# A minibinder for an Alistipes DUF4406 protein

Target, a DUF4406 domain-containing protein from Alistipes: MDVYISGKISGKTQQEAEADFGKYAEIIQAAGHTPVNPMKNGLPFDAPWEDHMERDLEMLRASDAICLLPDWVESYGAKIELHQALEIRMPVLNDSNLRLYLEQANHQGVQQEDSRSKILRNIERSYQMQQRTIKDPSQKHNL

Starting binder, 63 residues: PEDDRRELAEAFKLLLKLLFYLQNNDDSDDDFADFQEFFRRTFSRLLKRFLRIEEKKKYKYRR

A model of the two together, with the target as the first chain:
């Protein structure tokens, strides 16, 4: 299972941010799953905020779950990521439930069969929600 | 100002705990799935509204 790590980066040195995110990456990897770490998104640390955000959201949308670091509330970017996760029905985890959730997924074998299906399902549901908001095709003018 | 942000942060943490509870009962039938969907959409809408307020002050924030 691919687990995206979301938390505060601003106001931290590169070394501090790498350590904070790396701690959770180690937990995910030790549980037999794949960490998706925005500190390794392929961009220079000092790249524009918008470039980081765009790349990180791509990585998030390709993941199976989001894991919130304790400081996520202090981060504008992490709130955007949580909002995206809620929109695509991604499971939301934090430090208190991460290990248990990953153990249950291993026991059920979900990561192997469902990851591609989850991505496609999330895209389809997001499209259906947009259709519902944009237009009502059953509009009737009679009366 | 900072007290209001702290209260909002605590509110979001509580909403997150409830969301986690609902996720742990994901094997339920239609009625529970409908409630989970309603809660998720409501939480998403509240978060989006809060983000819009922060966006109006975006030169004061960083990721």
């Amino acid at each position: 299972m691919d687990v995206y790590i979301s938390g505060k980066i601003s106001g931290k040195t590169q070394q501090e941010a790498e350590a904070d995110f790396g701690k959770y990456a180690e937990i995910i990897q030790a549980a037999g799953h794949t960490p998706v770490n925005p500190m390794k998104n392929g961009l220079p640390f000092d790249a524009p905020w918008e470039d980081h955000m765009e790349r990180d959201l791509e990585m998030l949308r390709a993941s199976d779950a989001i894991c919130l670091l304790p400081d996520w509330v202090e981060s504008y970017g992490a709130k955007i990521e949580l909002h995206q996760a809620l929109e695509i029905r991604m499971p939301v985890l934090n430090d208190s439930n991460l290990r248990l959730y990953l153990e249950q997924a291993n026991h059920q074998g979900v990561q192997q069969e469902d990851s591609r299906s989850k991505i496609l399902r999330n895209i389809e549901r997001s499209y259906q929600m947009q259709q519902r908001t944009i237009k009502d095709p059953s509009q009737k003018h009679n009366l | 100002p900072e007290d209001d942000r702290r209260e909002l942060a605590e509110a979001f943490k509580l909403l997150l705990k409830l969301l986690f509870y609902l996720q742990n009962n994901d094997d339920s039938d239609d009625d529970f799935a409908d409630f989970q969907e309603f809660f998720r959409r409501t939480f998403s809408r509240l978060l989006k509204r809060f983000l819009r307020i922060e966006e109006k002050k975006k030169y004061k924030y960083r990721r």

The binder's first helix lies against target Leu68, Trp72, Val73 and the loop around Val92. Its second follows the target helix bearing Lys79, His83 and Leu86, and its tail reaches target Ile9 and Ser10. All structures and binding effects here are computed, not measured.

## The two helices

Binder Lys13 touches target Val73, and binder Leu47 rests against target Lys79, Leu82 and His83. Any binding penalty from K13I with L47W?

Result: Yes, a large predicted one, so the starting design remains the current lead. No reliable pose emerges. Tryptophan may be too bulky here, but either replacement could be responsible.

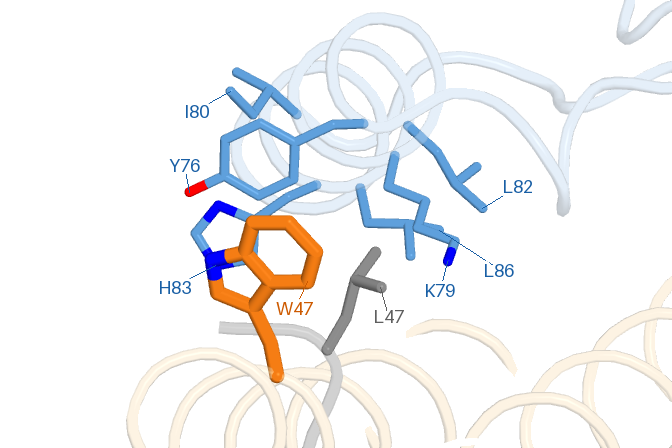
L47W near target Lys79, Leu82 and His83, with the old side chain gray, the new one orange and target residues blue. Dashes in these pictures mark polar contacts in a single prediction; a bond that most other predictions lack is treated as absent in the text.

Binder Arg41 touches target Met129 near the like-charged Arg132, while binder Glu55 grazes target Tyr76. What would you expect R41Y with E55W to do to binding?

Result: Probably nothing, and neither is kept. Binder Tyr41 meets target Met129 and Arg132, and binder Trp55 meets target Tyr76. The pose shifts and binder Tyr61 leaves target Trp49 and Tyr76, so gains and losses may cancel.

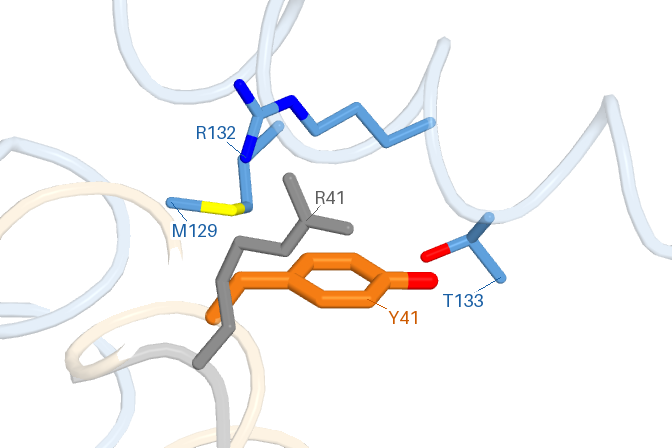
R41Y beside target Met129, Arg132 and Thr133.

Binder Ala9 brushes target Val73. Binder Ser44 hydrogen-bonds to target His83 and Glu87 and touches Leu86. Verdict on A9K with S44A?

Result: Predicted to be beneficial, and this mutant becomes the current lead. Binder Lys9 lies against target Val73 and forms a salt bridge with Glu74. Binder Ala44 gives up the hydrogen bonds but still touches target Leu86. The new charge pair may help, though neither replacement is tested alone.

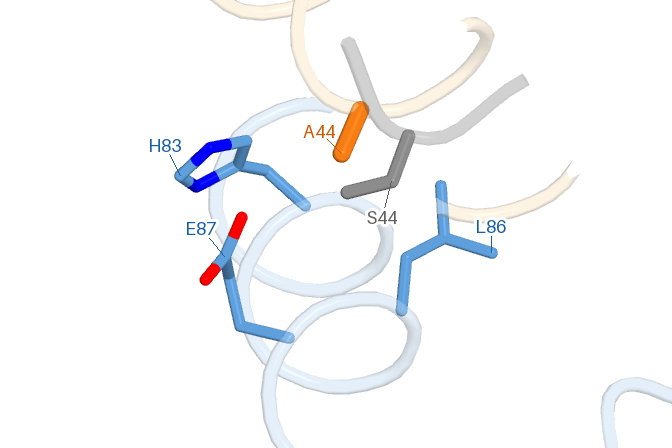
S44A beside target His83, Leu86 and Glu87.

Binder Leu19, in the first helix, contacts target Val92. What does L19F do to the strength of the complex?

Result: Weakens it in the prediction, so leucine stays. The ring reaches target Leu86 as well, but binder Lys9 loses its salt bridge and binder Phe12 leaves target Trp72. Phenylalanine's bulk may unsettle the helix.

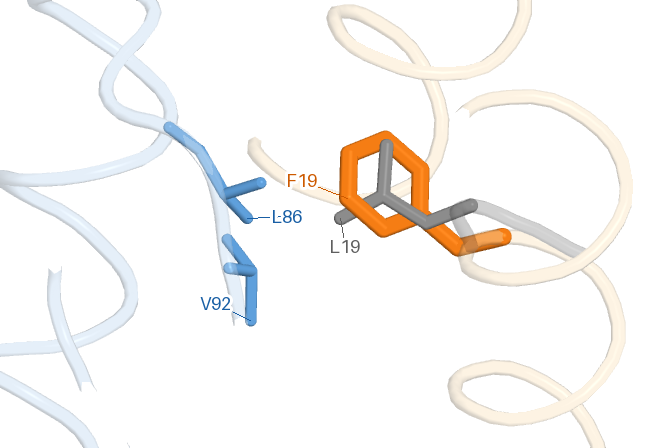
L19F beside target Leu86 and Val92.

In the second helix, binder Asp34 forms a salt bridge with target Arg132, and binder Ala44 touches target Leu86. Tighter or looser binding after D34Y with A44L?

Result: Much looser, by prediction, and both are dropped. With no dependable pose to inspect, a lost charge pair and crowding at position 44 are only possible explanations.

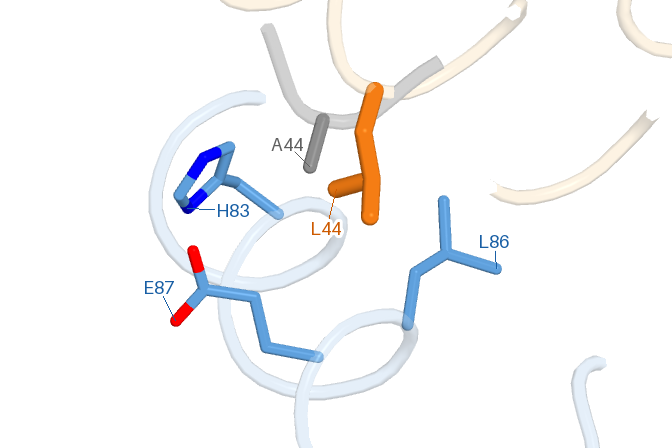
A44L beside target His83, Leu86 and Glu87.

## The tail and the helical faces

Binder Phe43 contacts target Leu86. The binder's terminal Arg63 forms salt bridges with target Asp56 and Glu81, hydrogen-bonds to Tyr4, and touches Ile9, His52 and Met53. Any binding penalty from F43Q with R63K?

Result: Yes, a heavy computed penalty, and the current lead stands. The mutant cannot be placed with confidence. Glutamine may suit the nonpolar contact poorly, or lysine may fail to reproduce arginine's hydrogen bonding despite sharing its charge.

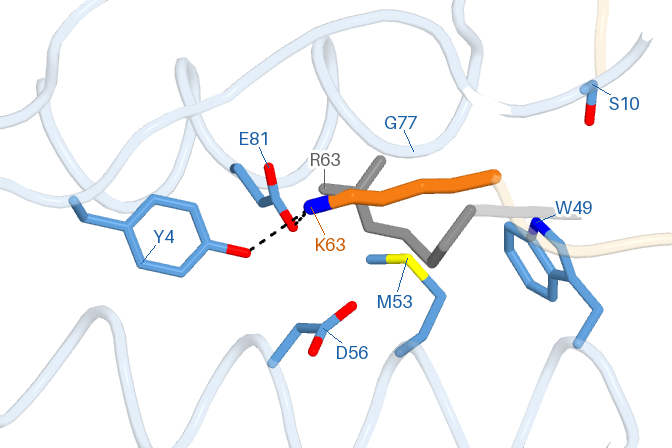
R63K near target Tyr4, Asp56 and Glu81.

Binder Leu16, in the first helix, sits against target Leu68 and Trp72. How would you expect L16V to affect binding, if at all?

Result: Probably strengthen it, and Val16 enters the current lead. Valine keeps the same partners, while binder Phe20 trades target Val92 and Asn94 for Tyr101. A shorter side chain may let the helix settle more comfortably.

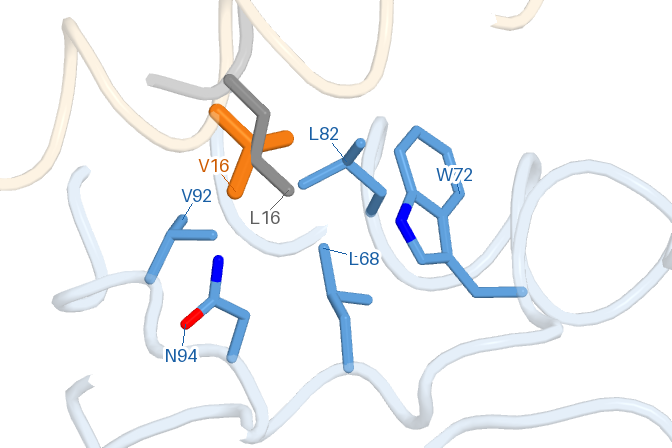
L16V near target Leu68, Trp72 and Val92.

Binder Asp30 only skims target Arg132, and binder Arg41 now touches target Thr133. Verdict on D30Y with R41V?

Result: Predicted to be highly detrimental, so neither is retained. There is no trustworthy pose to explain why, although valine's low helix propensity could matter in the second helix.

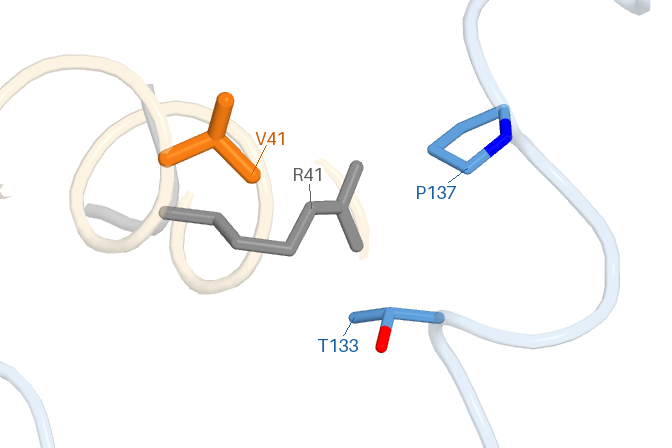
R41V near target Thr133 and Pro137, with the mutant laid onto the earlier design's pose.

Binder Phe12 rests on target Trp72. In the tail, binder Arg62 touches target Ile9, Phe45 and His52 and hydrogen-bonds to the Pro38 backbone. What do F12Y and R62Y do to the strength of the complex?

Result: They greatly weaken the modelled complex and are discarded. Binder Tyr12 touches target Trp72 and Lys79, but binder Tyr62 finds no lasting partner, and binder Asp34 loses its salt bridge. Lost tail anchoring or the added hydroxyl at position 12 could be the cause.

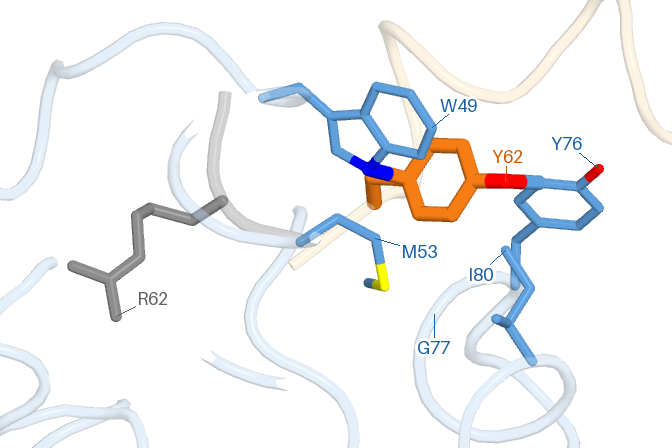
R62Y near target Trp49, Met53 and Tyr76, with the old binder laid onto the new pose.

Binder Val16 contacts target Leu68 and Trp72. Binder Glu37 forms a salt bridge with target Arg89 and touches Met129 and Thr133. Tighter or looser after V16T with E37M?

Result: Neither, really, in the prediction, so the current lead is unchanged. Threonine keeps valine's partners, probably because their shapes match. Binder Met37 lies against target Arg89, perhaps offsetting the lost salt bridge.

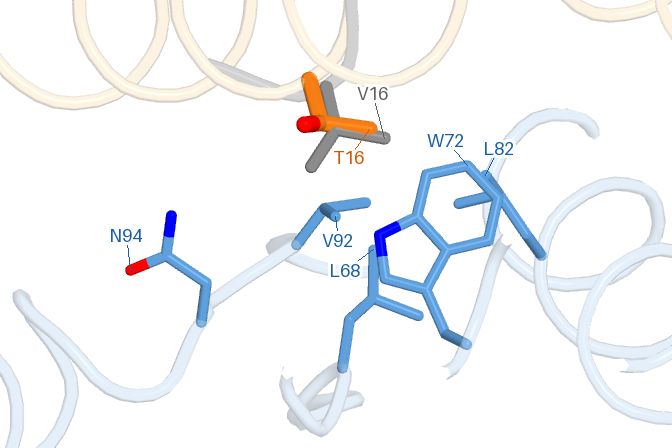
V16T near target Leu68 and Trp72.

Binder Gln23 hydrogen-bonds to the backbone of target Val92, while binder Arg62 holds target Ile9, Pro38, Phe45 and His52. Any binding penalty from Q23R with R62Q?

Result: Yes, a large one is predicted, and both are rejected. In a shifted pose, binder Arg23 meets target Tyr101 and binder Gln62 meets target Ser10. The original residues' backbone hydrogen bonds disappear, as does binder Lys9's salt bridge, which plausibly explains the decline.

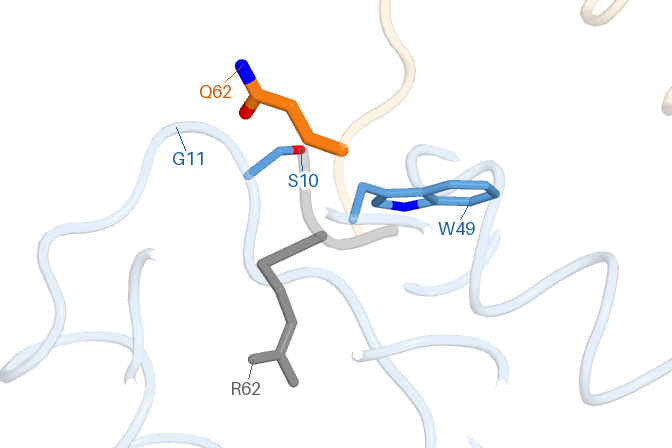
R62Q near target Ser10, Gly11 and Trp49, with the old binder laid onto the new pose.

Binder Phe12 still touches target Trp72, and binder Arg62 still holds the patch around target Phe45. What would you expect from F12Y with R62L?

Result: Probably much weaker binding, so neither is adopted. Binder Tyr12 again adds target Lys79, while binder Leu62 contacts target Trp49 in place of arginine's partners. Because F12Y recurs, its effect cannot be separated from losing arginine.

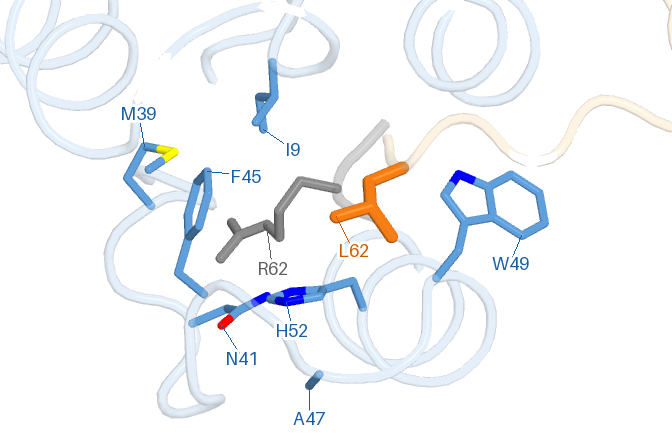
R62L near target Ile9, Phe45, Trp49 and His52.

## Around target Val92 and the interface edges

Binder Leu19 lies against target Val92. Verdict on L19H?

Result: Neutral, as computed, and leucine stays. Like phenylalanine, histidine touches target Leu86 and Val92, but its smaller ring may be easier to accommodate. Binder Arg40 moves its hydrogen bond from the backbone of target Met90 to that of Leu86.

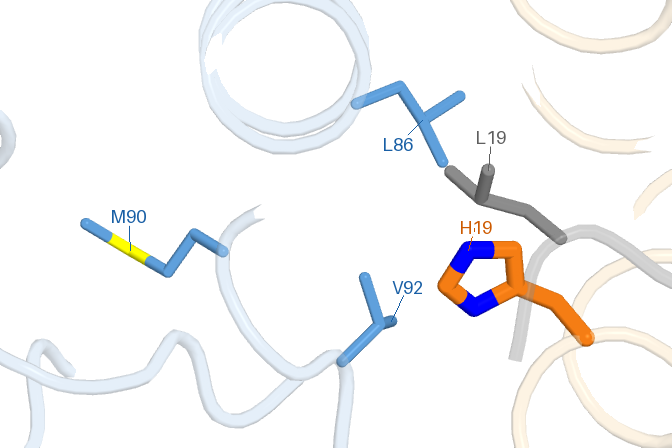
L19H beside target Leu86, Met90 and Val92.

Binder Val16 touches target Leu68 and Trp72. Binder Arg63 pairs with target Asp56 and Glu81, and its backbone hydrogen-bonds to target Ile9 and Ser10. What do V16W and R63V do to the strength of the complex?

Result: They sharply reduce its predicted strength, and the current lead stands. The pose shifts, with binder Trp16 against target Val92, Leu93 and Asn94, and binder Val63 just grazing target Ser10. Excess bulk and lost salt bridges may both contribute.

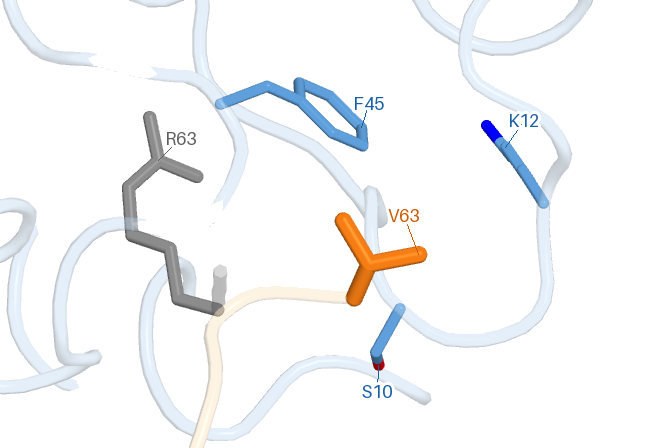
R63V near target Ser10, Lys12 and Phe45, with the old binder laid onto the new pose.

Binder Asp30 has only glancing contact with target Arg132. Tighter or looser binding after D30S?

Result: Neither is predicted, and aspartate is kept. Serine has no consistent target partner, suggesting that this end of the second helix contributes little directly.

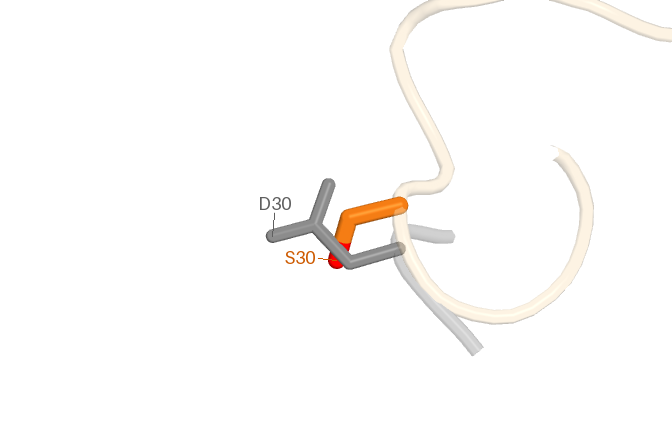
D30S, with no target residue close enough to be drawn.

Binder Phe20 touches target Leu93, Asn97 and Tyr101, and binder Asp34 forms a salt bridge with target Arg132. Any binding penalty from F20M with D34E?

Result: None; it is a predicted bonus, and both join the current lead. The pose shifts, and binder Met20 lies along target Val92, Leu93, Asn94 and Asn97. Binder Glu34 merely brushes target His141, while binder Leu51 gains a backbone hydrogen bond to target Tyr76. Flexible methionine may follow the loop better, but its contribution is not isolated.

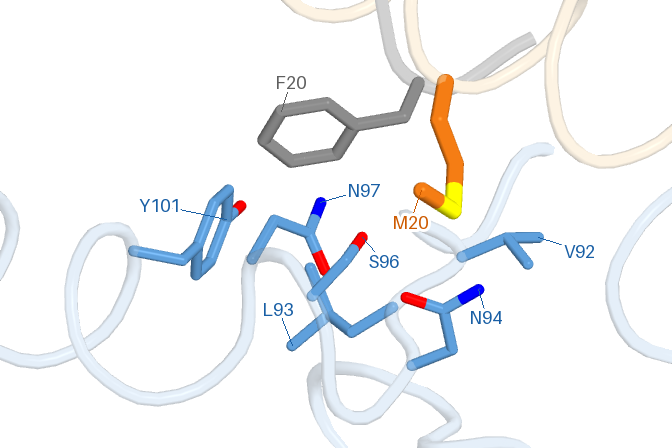
F20M beside target Val92, Leu93, Asn94 and Asn97.

## The whole interface

The best design carries A9K, L16V, F20M, D34E and S44A. Its interface is confidently modelled, and it is predicted to bind far better than the start.

Final sequence: PEDDRRELKEAFKLLVKLLMYLQNNDDSDDDFAEFQEFFRRTFARLLKRFLRIEEKKKYKYRR

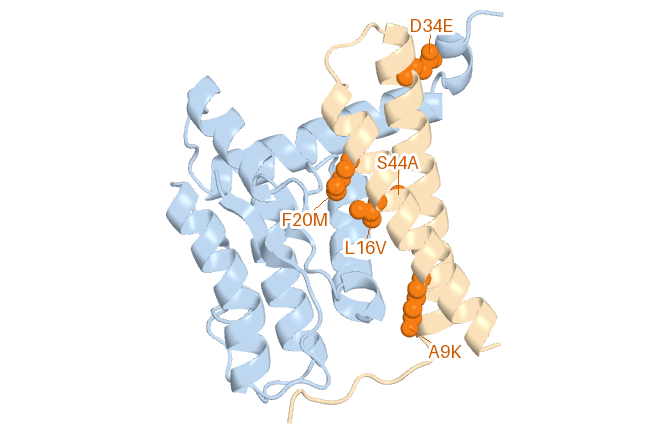
The final complex, with the target pale blue, the binder pale orange and side chains that differ from the start as orange spheres.

What does this target want from a binder? On the first helix, the predictions favor Lys9 opposite target Glu74, Phe12 and a compact residue 16 against target Trp72, and Leu19, Met20 and hydrogen-bonding Gln23 along the target's Val92 loop. On the second, they favor nonpolar Phe43, Leu47 and Leu51 with a small Ala44, facing the target helix from Tyr76 to Leu86.

They disfavor phenylalanine at binder position 19 and, on evidence from paired replacements only, added bulk at 16, 44 and 47. They also lean toward keeping binder Arg62 and Arg63. Every mutant replacing either fares far worse, although each carries a second replacement and the tail is not among the final design's main contacts.